A tryptophan in a loop is the most distinctive residue of this site on the target, a Rieske domain-containing protein from Parabacteroides. Leucines, a methionine and several polar residues lie around it. The binder is a helical minibinder of 70 residues. All structures and outcomes described here are computed predictions, not measurements.

Target sequence: MKMRKVLFLISLLISFSCTQTEDNYFPSYRVNLELDLTFEDKALNEQMAYKTYIAGQTSGLAASELTGFGGVLVYHGLTGIAAYDLACPYEQKRSIRIEVDSTKLYAICPECGSTFNIWEGTGTHISGPATRGLKIYSTIQTGNKIIVTN

Starting binder sequence: DLKRDILLLVLRRKKGLSSASTTISRIREYLRENPSPEARERVRRLIREAIAMTGTSTSLFEYIYNEVTD

This is the structural model for those sequences.
Amino acid sequence: MKMRKVLFLISLLISFSCTQTEDNYFPSYRVNLELDLTFEDKALNEQMAYKTYIAGQTSGLAASELTGFGGVLVYHGLTGIAAYDLACPYEQKRSIRIEVDSTKLYAICPECGSTFNIWEGTGTHISGPATRGLKIYSTIQTGNKIIVTN
Amino acid sequence: DLKRDILLLVLRRKKGLSSASTTISRIREYLRENPSPEARERVRRLIREAIAMTGTSTSLFEYIYNEVTD
């Protein structure tokens, strides 16, 4: 019965394939935000509205709330609420943050000029030296509460 | 806001999304409250600007304009 040994060897090879992670991205920090669309975050009820959350800088954050590497951009897009890390994927520094442009459809890094789609919920790179899109976080909406997490 | 509503309508049509009745109703109400050639031209201009800004097909202009003026 040689098939069990072959399956075991294939299983070991599959386990090692996860070691091919690229290292040219900023570290993953935890995100945990609770948003209240009836009070502090009610502006997010309108499409194309956005709000930024930076632990230690944004007022009203609970001590337990965590905002990832550069902070969190929460954007009410076409099909729902999306959340992105504020850190530019090219610069990879906690203090170099993308900014929402005048159309409210795109985000632009002020240092390198990389531009990203924020209206579709994908954070996709459009132009400039970045080789990746924005880091995206999960959003879970239950009624008027939104949990942003990774 | 009229500009925002038109932009959202154009984006929904770019993505092939069918539901937009609330947005369309708000734009139609603007035109009912402002029954002038100037208001209609403002809506046409905003649709053209939104199409350009979003890279939407210009062929959608007449479809979108007809939706809000019906």
């Amino acid at each position: 019965m040689k098939m069990r040994k072959v399956l075991f060897l294939i299983s070991l090879l599959i386990s090692f394939s996860c070691t091919q992670t690229e290292d040219n991205y900023f570290p993953s920090y935890r995100v945990n935000l609770e948003l209240d669309l009836t009070f502090e975050d009610k502006a997010l009820n309108e499409q194309m509205a956005y709000k930024t959350y930076i632990a230690g800088q944004t007022s009203g954050l609970a001590a337990s709330e965590l905002t990832g590497f550069g902070g969190v951009l929460v954007y009410h897009g076409l099909t729902g609420i999306a959340a992105y890390d504020l850190a530019c994927p090219y610069e990879q520094k906690r203090s170099i943050r993308i900014e929402v442009d005048s159309t409210k459809l795109y985000a632009i890094c002020p240092e390198c000029g990389s531009t990203f789609n924020i209206w579709e919920g994908t954070g996709t790179h459009i132009s400039g030296p970045a080789t990746r899109g924005l880091k995206i976080y999960s959003t879970i909406q239950t009624g008027n509460k939104i949990i942003v997490t990774n | 806001d009229l500009k925002r509503d038109i932009l959202l309508l154009v984006l929904r049509r770019k993505k092939g999304l069918s539901s937009a009745s609330t947005t369309i109703s708000r734009i139609r109400e603007y035109l009912r409250e402002n029954p002038s050639p100037e208001a209609r031209e403002r809506v046409r201009r905003l649709i053209r600007e939104a199409i350009a800004m979003t890279g939407t097909s210009t062929s959608l202009f007449e479809y979108i304009y007809n939706e809000v003026t019906d």

The binder meets the target through its first helix, an adjoining loop and its third helix. Each mutant is made from the best design so far and compared with it, beginning with the starting design.

## Mutant 1: positions 12 and 47

The substitutions are R to I at position 12 and I to V at position 47. In the binder's first helix, R12 rests against the target's L78, while I47, in the third helix, makes no lasting contact. The pair is predicted to be tolerated, without a gain, and is not kept. I12 only grazes L78 and V47 stays out of the interface, which suggests that neither position contributes much.

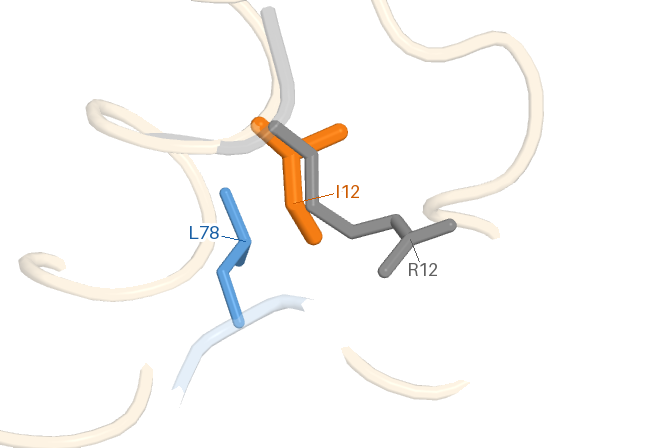
R to I at position 12 near L78, with the old side chain in gray, the new one in orange and the target in blue. Dashes in these pictures mark polar contacts in a single prediction; the text counts only contacts that most of the models share.

## Mutant 2: positions 12 and 15

Here R to M at position 12 accompanies K to T at position 15. Both old residues touch the target's L78, and K15 also reaches W119 and forms a salt bridge with E120. The mutant scores about level and is set aside. M12 still meets L78, T15 touches only W119, and the binder's R4 gains contact with the target's M48. The salt bridge appears dispensable, perhaps because water competes for such charges.

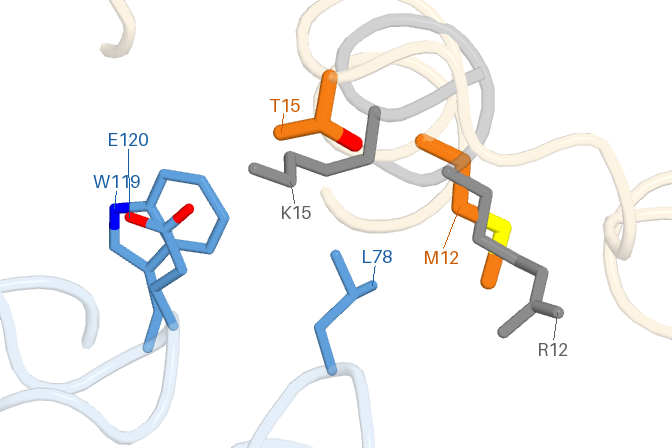
K to T at position 15 and R to M at position 12, with target residues L78, W119 and E120.

## Mutant 3: position 17

The binder's L17 lies in the loop after the first helix, against the target's L78. Changing L to A at position 17 is predicted to be severely damaging, and no reliable bound arrangement emerges. Alanine's methyl group is probably too short to replace the leucine's hydrophobic contact.

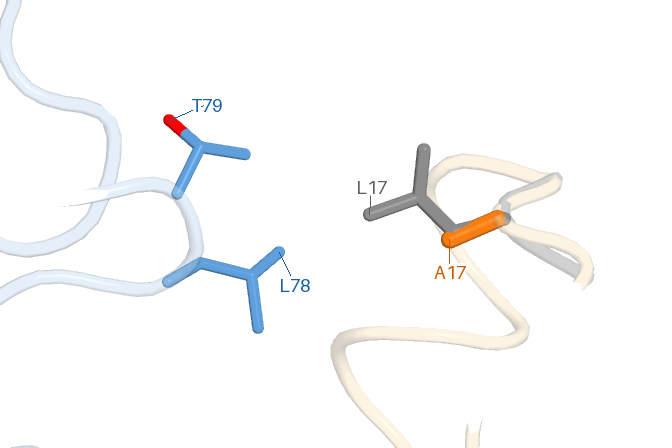
L to A at position 17, overlaid on the earlier pose, with target residues L78 and T79.

## Mutant 4: position 7

In the first helix, L7 only brushes the target's M48, T103 and L105. With L to S at position 7, the binder is predicted to bind far worse and cannot be placed with confidence. Despite the leucine's light contact, a small polar side chain seems a poor match for this largely nonpolar patch.

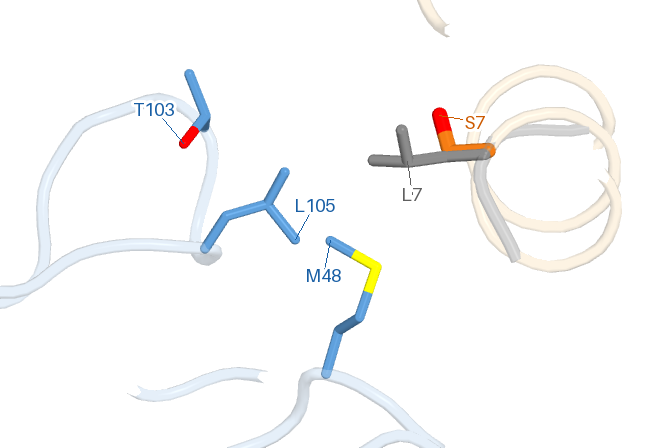
L to S at position 7, overlaid on the earlier pose, with target residues M48, T103 and L105.

## Mutant 5: positions 7, 8 and 14

This mutant combines L to Y at position 7, L to N at position 8 and K to V at position 14. L7 lightly touches the target's M48, T103 and L105, L8 lies against Q47 and M48, and K14 against W119. It scores far below the best design so far, with an uncertain binding mode. Crowding by tyrosine, asparagine's polarity or valine's shorter reach could each contribute.

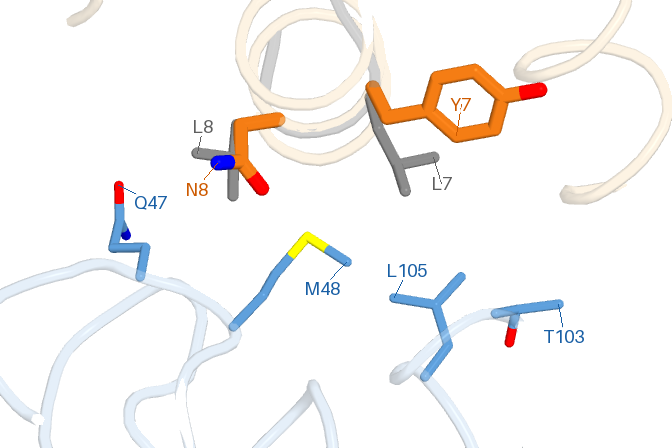
L to N at position 8 and L to Y at position 7, overlaid on the earlier pose, with target residues Q47, M48, T103 and L105.

## Mutant 6: position 17

The substitution L to I at position 17 alters the loop residue that meets the target's L78. It is predicted to be neutral, so leucine stays. I17 preserves the contact, suggesting that hydrophobic bulk matters more here than exact branching.

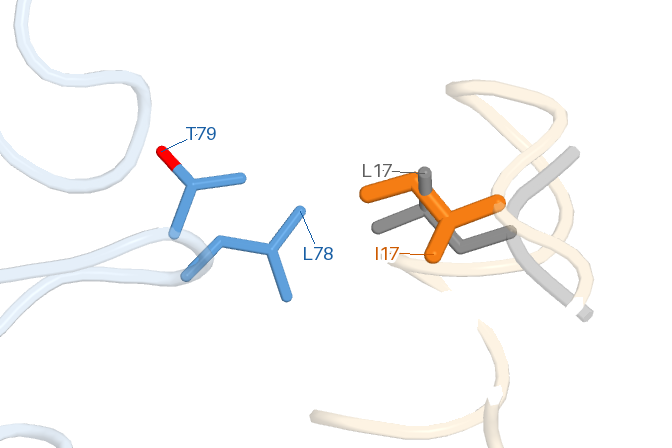
L to I at position 17, with target residues L78 and T79.

## Mutant 7: positions 8, 11 and 15

The substitutions are L to I at position 8, L to W at position 11 and K to S at position 15. L8 contacts the target's Q47 and M48, L11 sits against L78 and W119, and K15 touches L78, W119 and E120. Together they are predicted to be highly damaging, leaving no dependable model of the complex. Tryptophan may be too large for the space beside W119, although its effect is not isolated.

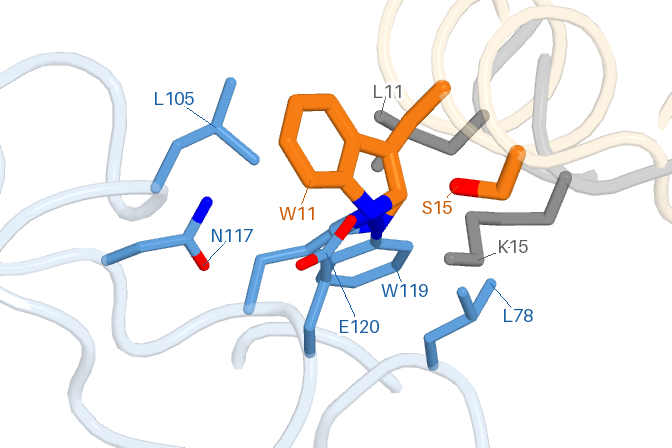
L to W at position 11 and K to S at position 15, with target residues L78, L105, N117, W119 and E120.

## Mutant 8: positions 8 and 17

L to N at position 8 is paired with L to F at position 17. The old leucines touch the target's Q47 and M48, and its L78, respectively. The mutant is predicted to bind much worse, and its placement is unresolved. Asparagine, shared with mutant 5, may suit both the helix and M48 poorly, but the phenylalanine could also be responsible.

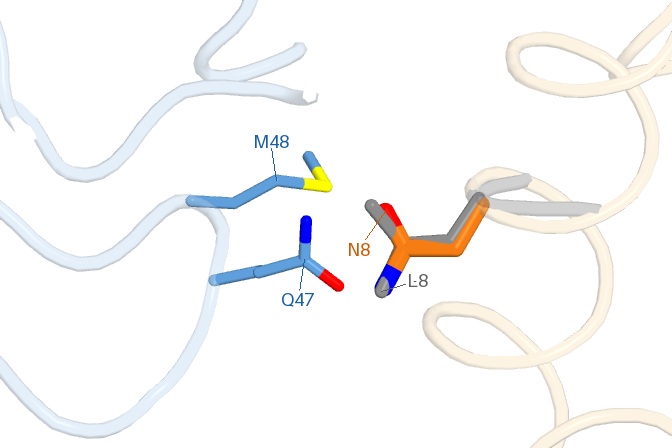
L to N at position 8, overlaid on the earlier pose, with target residues Q47 and M48.

## Mutant 9: positions 8 and 15

Next come L to F at position 8, which faces the target's Q47 and M48, and K to E at position 15, where lysine pairs with the target's E120. This mutant scores below the best design so far and lacks a convincing bound position. Glutamate may repel E120, or the rigid aromatic ring may fit badly against M48.

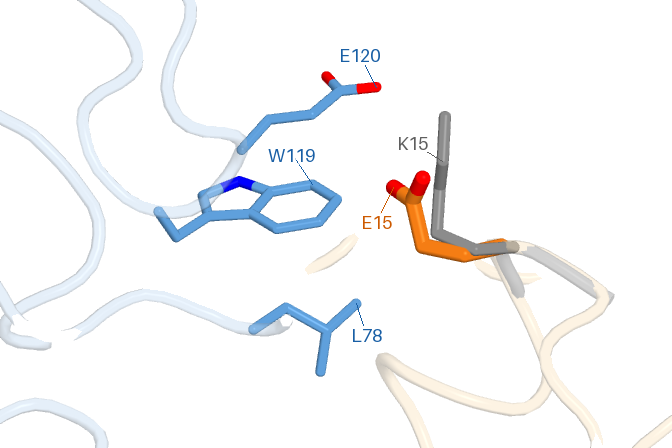
K to E at position 15, overlaid on the earlier pose, with target residues L78, W119 and E120.

## Mutant 10: position 7

The substitution is L to I at position 7, where leucine skims the target's M48, T103 and L105. It is predicted to be strongly advantageous, and the mutant becomes the best design so far. I7 sits firmly against M48 and L105. Isoleucine is the same size as leucine but branches nearer the backbone, which probably puts its bulk where these hydrophobic residues can meet it.

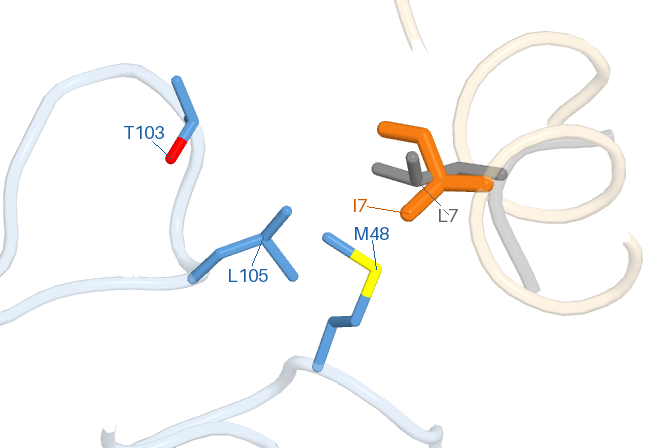
L to I at position 7, with target residues M48, T103 and L105.

## Mutant 11: position 53

In the binder's third helix, M53 now contacts the target's T103 and L105 and makes a backbone hydrogen bond to Y106. With M to K at position 53, the design is predicted to bind worse. The hydrogen bond survives, but both side-chain contacts disappear, probably because the charged lysine favors water over this surface.

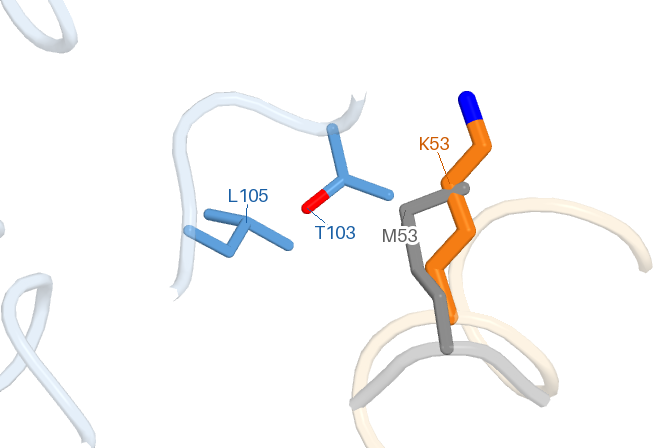
M to K at position 53, with target residues T103 and L105.

## Mutant 12: position 7

The binder's I7 lies against the target's M48 and L105. Changing I to A at position 7 is predicted to be very damaging, with no trustworthy bound structure. Alanine is nonpolar and favors helices, so the likely problem is the space it leaves empty, as with serine earlier.

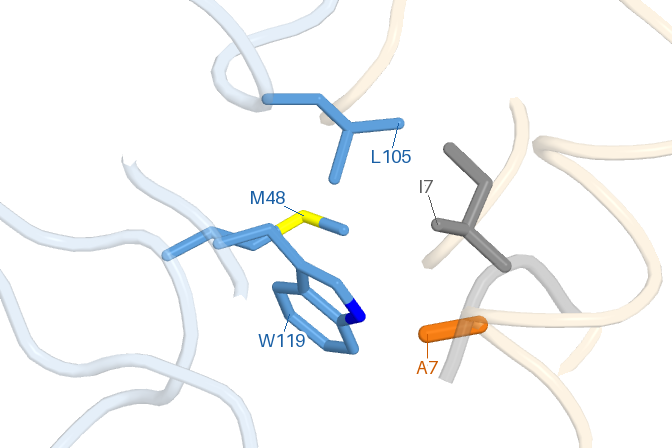
I to A at position 7, with target residues M48, L105 and W119.

## Mutant 13: positions 8 and 53

This mutant has L to M at position 8 and M to I at position 53. L8 touches the target's Q47 and M48, while M53 touches T103 and L105 and bonds to Y106. It scores above the best design so far, and both substitutions are carried forward. M8 retains leucine's partners and adds L78, while I53 keeps the existing contacts. Methionine's longer reach offers an explanation, though the credit cannot be divided.

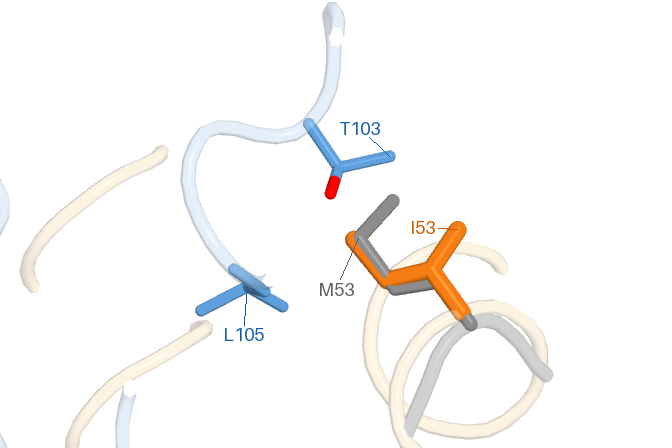
M to I at position 53, with target residues T103 and L105.

## Mutant 14: positions 7 and 15

I to H at position 7 comes with K to Y at position 15. I7 meets the target's M48 and L105, and K15 meets L78, W119 and E120. The pair is predicted to bind far worse, and no clear binding mode is found. A flat, polar histidine probably replaces isoleucine poorly, and tyrosine may add crowding near W119.

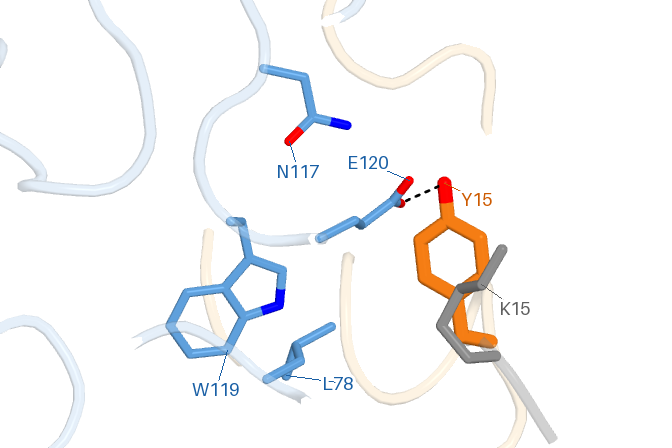
K to Y at position 15, with target residues L78, N117, W119 and E120.

## Mutant 15: positions 14 and 53

The substitutions are K to L at position 14, beside the target's W119, and I to V at position 53, which contacts T103, L105 and Y106. The mutant scores far below the best design so far and has no reliable placement. Valine may be too short to cover T103 and L105, or leucine may disturb the region around W119.

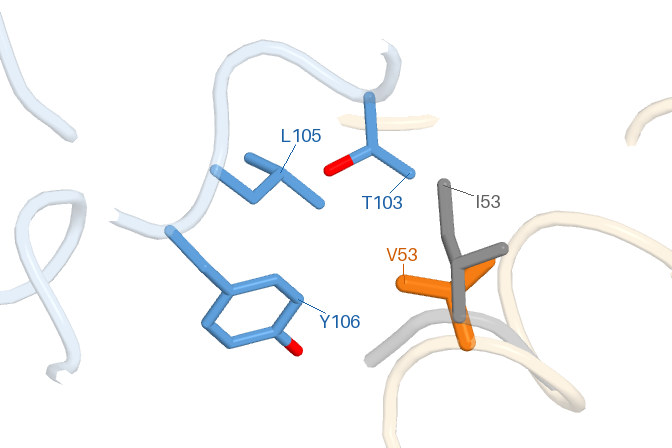
I to V at position 53, overlaid on the earlier pose, with target residues T103, L105 and Y106.

## Mutant 16: positions 4, 11 and 12

The first helix receives R to E at position 4, L to P at position 11 and R to V at position 12. R4 forms a salt bridge with the target's E46 and touches Q47 and M48, L11 contacts L78 and W119, and R12 now only grazes L78. The combination is predicted to be severely damaging, leaving the complex ill defined. Proline probably disrupts the helix, and glutamate may repel E46.

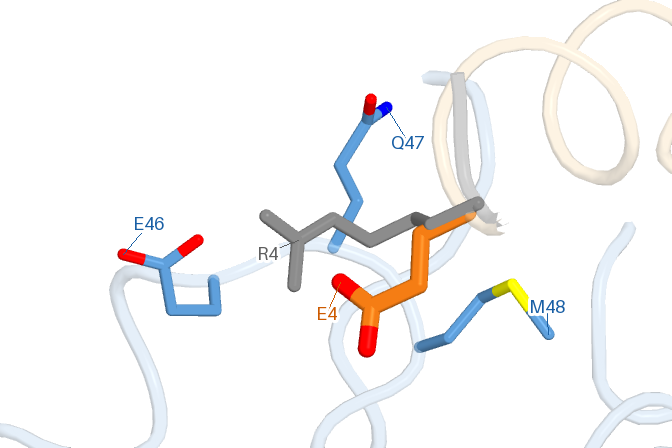
R to E at position 4, overlaid on the earlier pose, with target residues E46, Q47 and M48.

## Mutant 17: positions 12, 17 and 53

Here the substitutions are R to I at position 12, L to A at position 17 and I to M at position 53. R12 brushes the target's L78, L17 rests against it, and I53 meets T103, L105 and Y106. The mutant is predicted to bind worse. I12 and M53 keep their predecessors' contacts, whereas A17 loses steady touch with the target. As in mutant 3, the shortened loop residue is a likely cause, though the return to methionine may also matter.

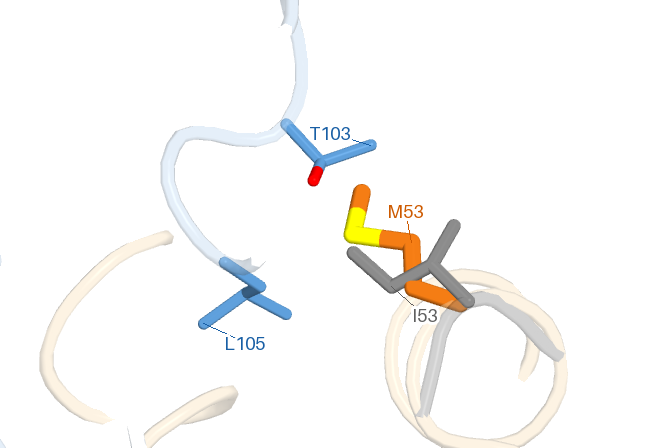
I to M at position 53, with target residues T103 and L105.

## Mutant 18: positions 4, 12 and 15

This mutant combines R to V at position 4, R to Q at position 12 and K to T at position 15. R4 and K15 form salt bridges with the target's E46 and E120, alongside their other contacts, and R12 lightly touches L78. The set is predicted to be advantageous and gives a new best design so far.

Both salt bridges are gone. V4 stays against Q47 and M48, Q12 skims L78, and T15 touches W119. The binder's K14 leaves W119, while L17 gains T79 and E120. Shorter, uncharged side chains may let the loop settle more closely, but no one substitution can be credited.

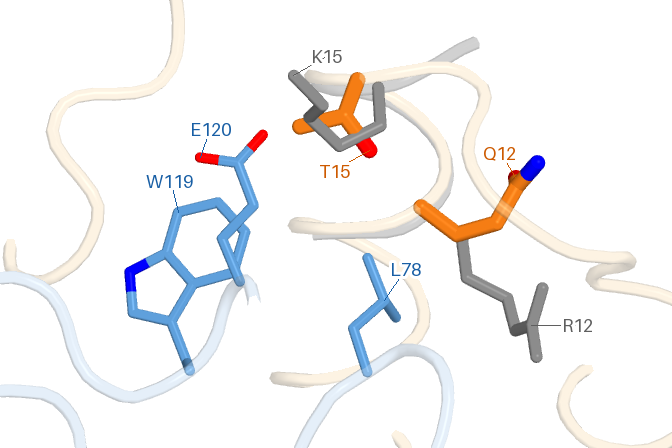
K to T at position 15 and R to Q at position 12, with target residues L78, W119 and E120.

## Mutant 19: position 11

The binder's L11 lies against the target's L78 and W119. With L to I at position 11, the mutant scores far below the best design so far. I11 touches the same residues, while elsewhere Q12 moves closer to L78 and L17 loses the target's T79. These small changes do not explain so large a drop, though altered branching may shift the helix.

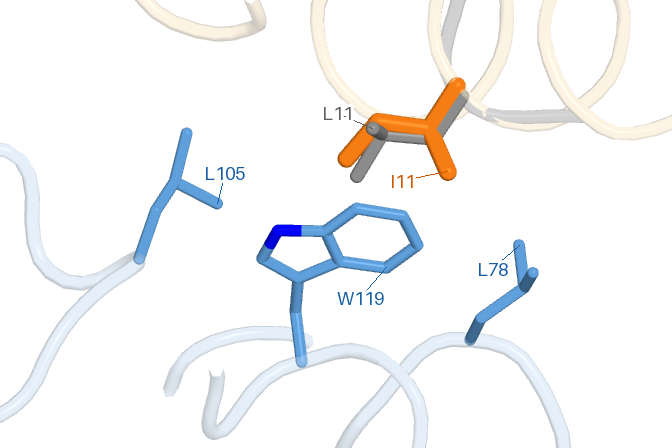
L to I at position 11, with target residues L78, L105 and W119.

## What the target wants

The best design overall is mutant 18, which carries V4, I7, M8, Q12, T15 and I53. It is predicted to bind far better than the starting design, with a confidently modelled interface.

Final binder sequence: DLKVDIIMLVLQRKTGLSSASTTISRIREYLRENPSPEARERVRRLIREAIAITGTSTSLFEYIYNEVTD

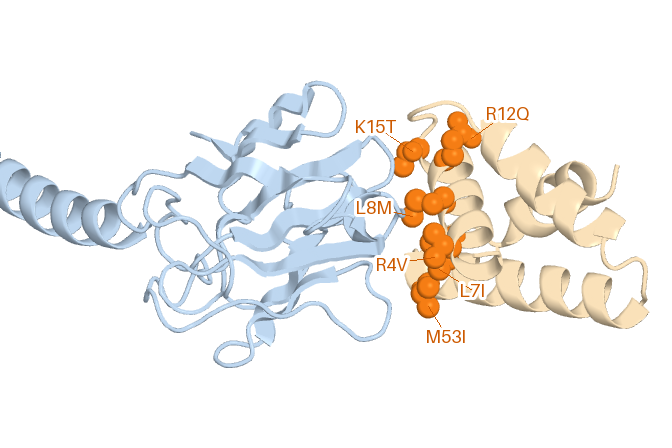
The final complex, with the target in pale blue, the binder in pale orange and the side chains that differ from the start as orange spheres.

The predictions favor medium-sized hydrophobic side chains of particular shapes. Binder position 7 prefers isoleucine against the target's M48 and L105, whereas position 11 prefers leucine against L78 and W119, so the two isomers are not interchangeable. Position 17 needs comparable bulk near the target's L78, T79 and E120. Methionine at position 8 spans the target's Q47, M48 and L78, and isoleucine at position 53 covers T103 and L105 while its backbone bonds to Y106, although these two are supported as a pair.

Binder positions 4, 12 and 15 accept valine, glutamine and threonine together, and salt bridges to the target's E46 and E120 appear unnecessary. The predictions argue against small residues at binder positions 7 and 17, isoleucine at 11 and lysine at 53. With less certainty, because they appear only in combinations, they also disfavor asparagine at 8, proline within the first helix, aromatic rings along its binding face, and acidic residues opposite the target's glutamates.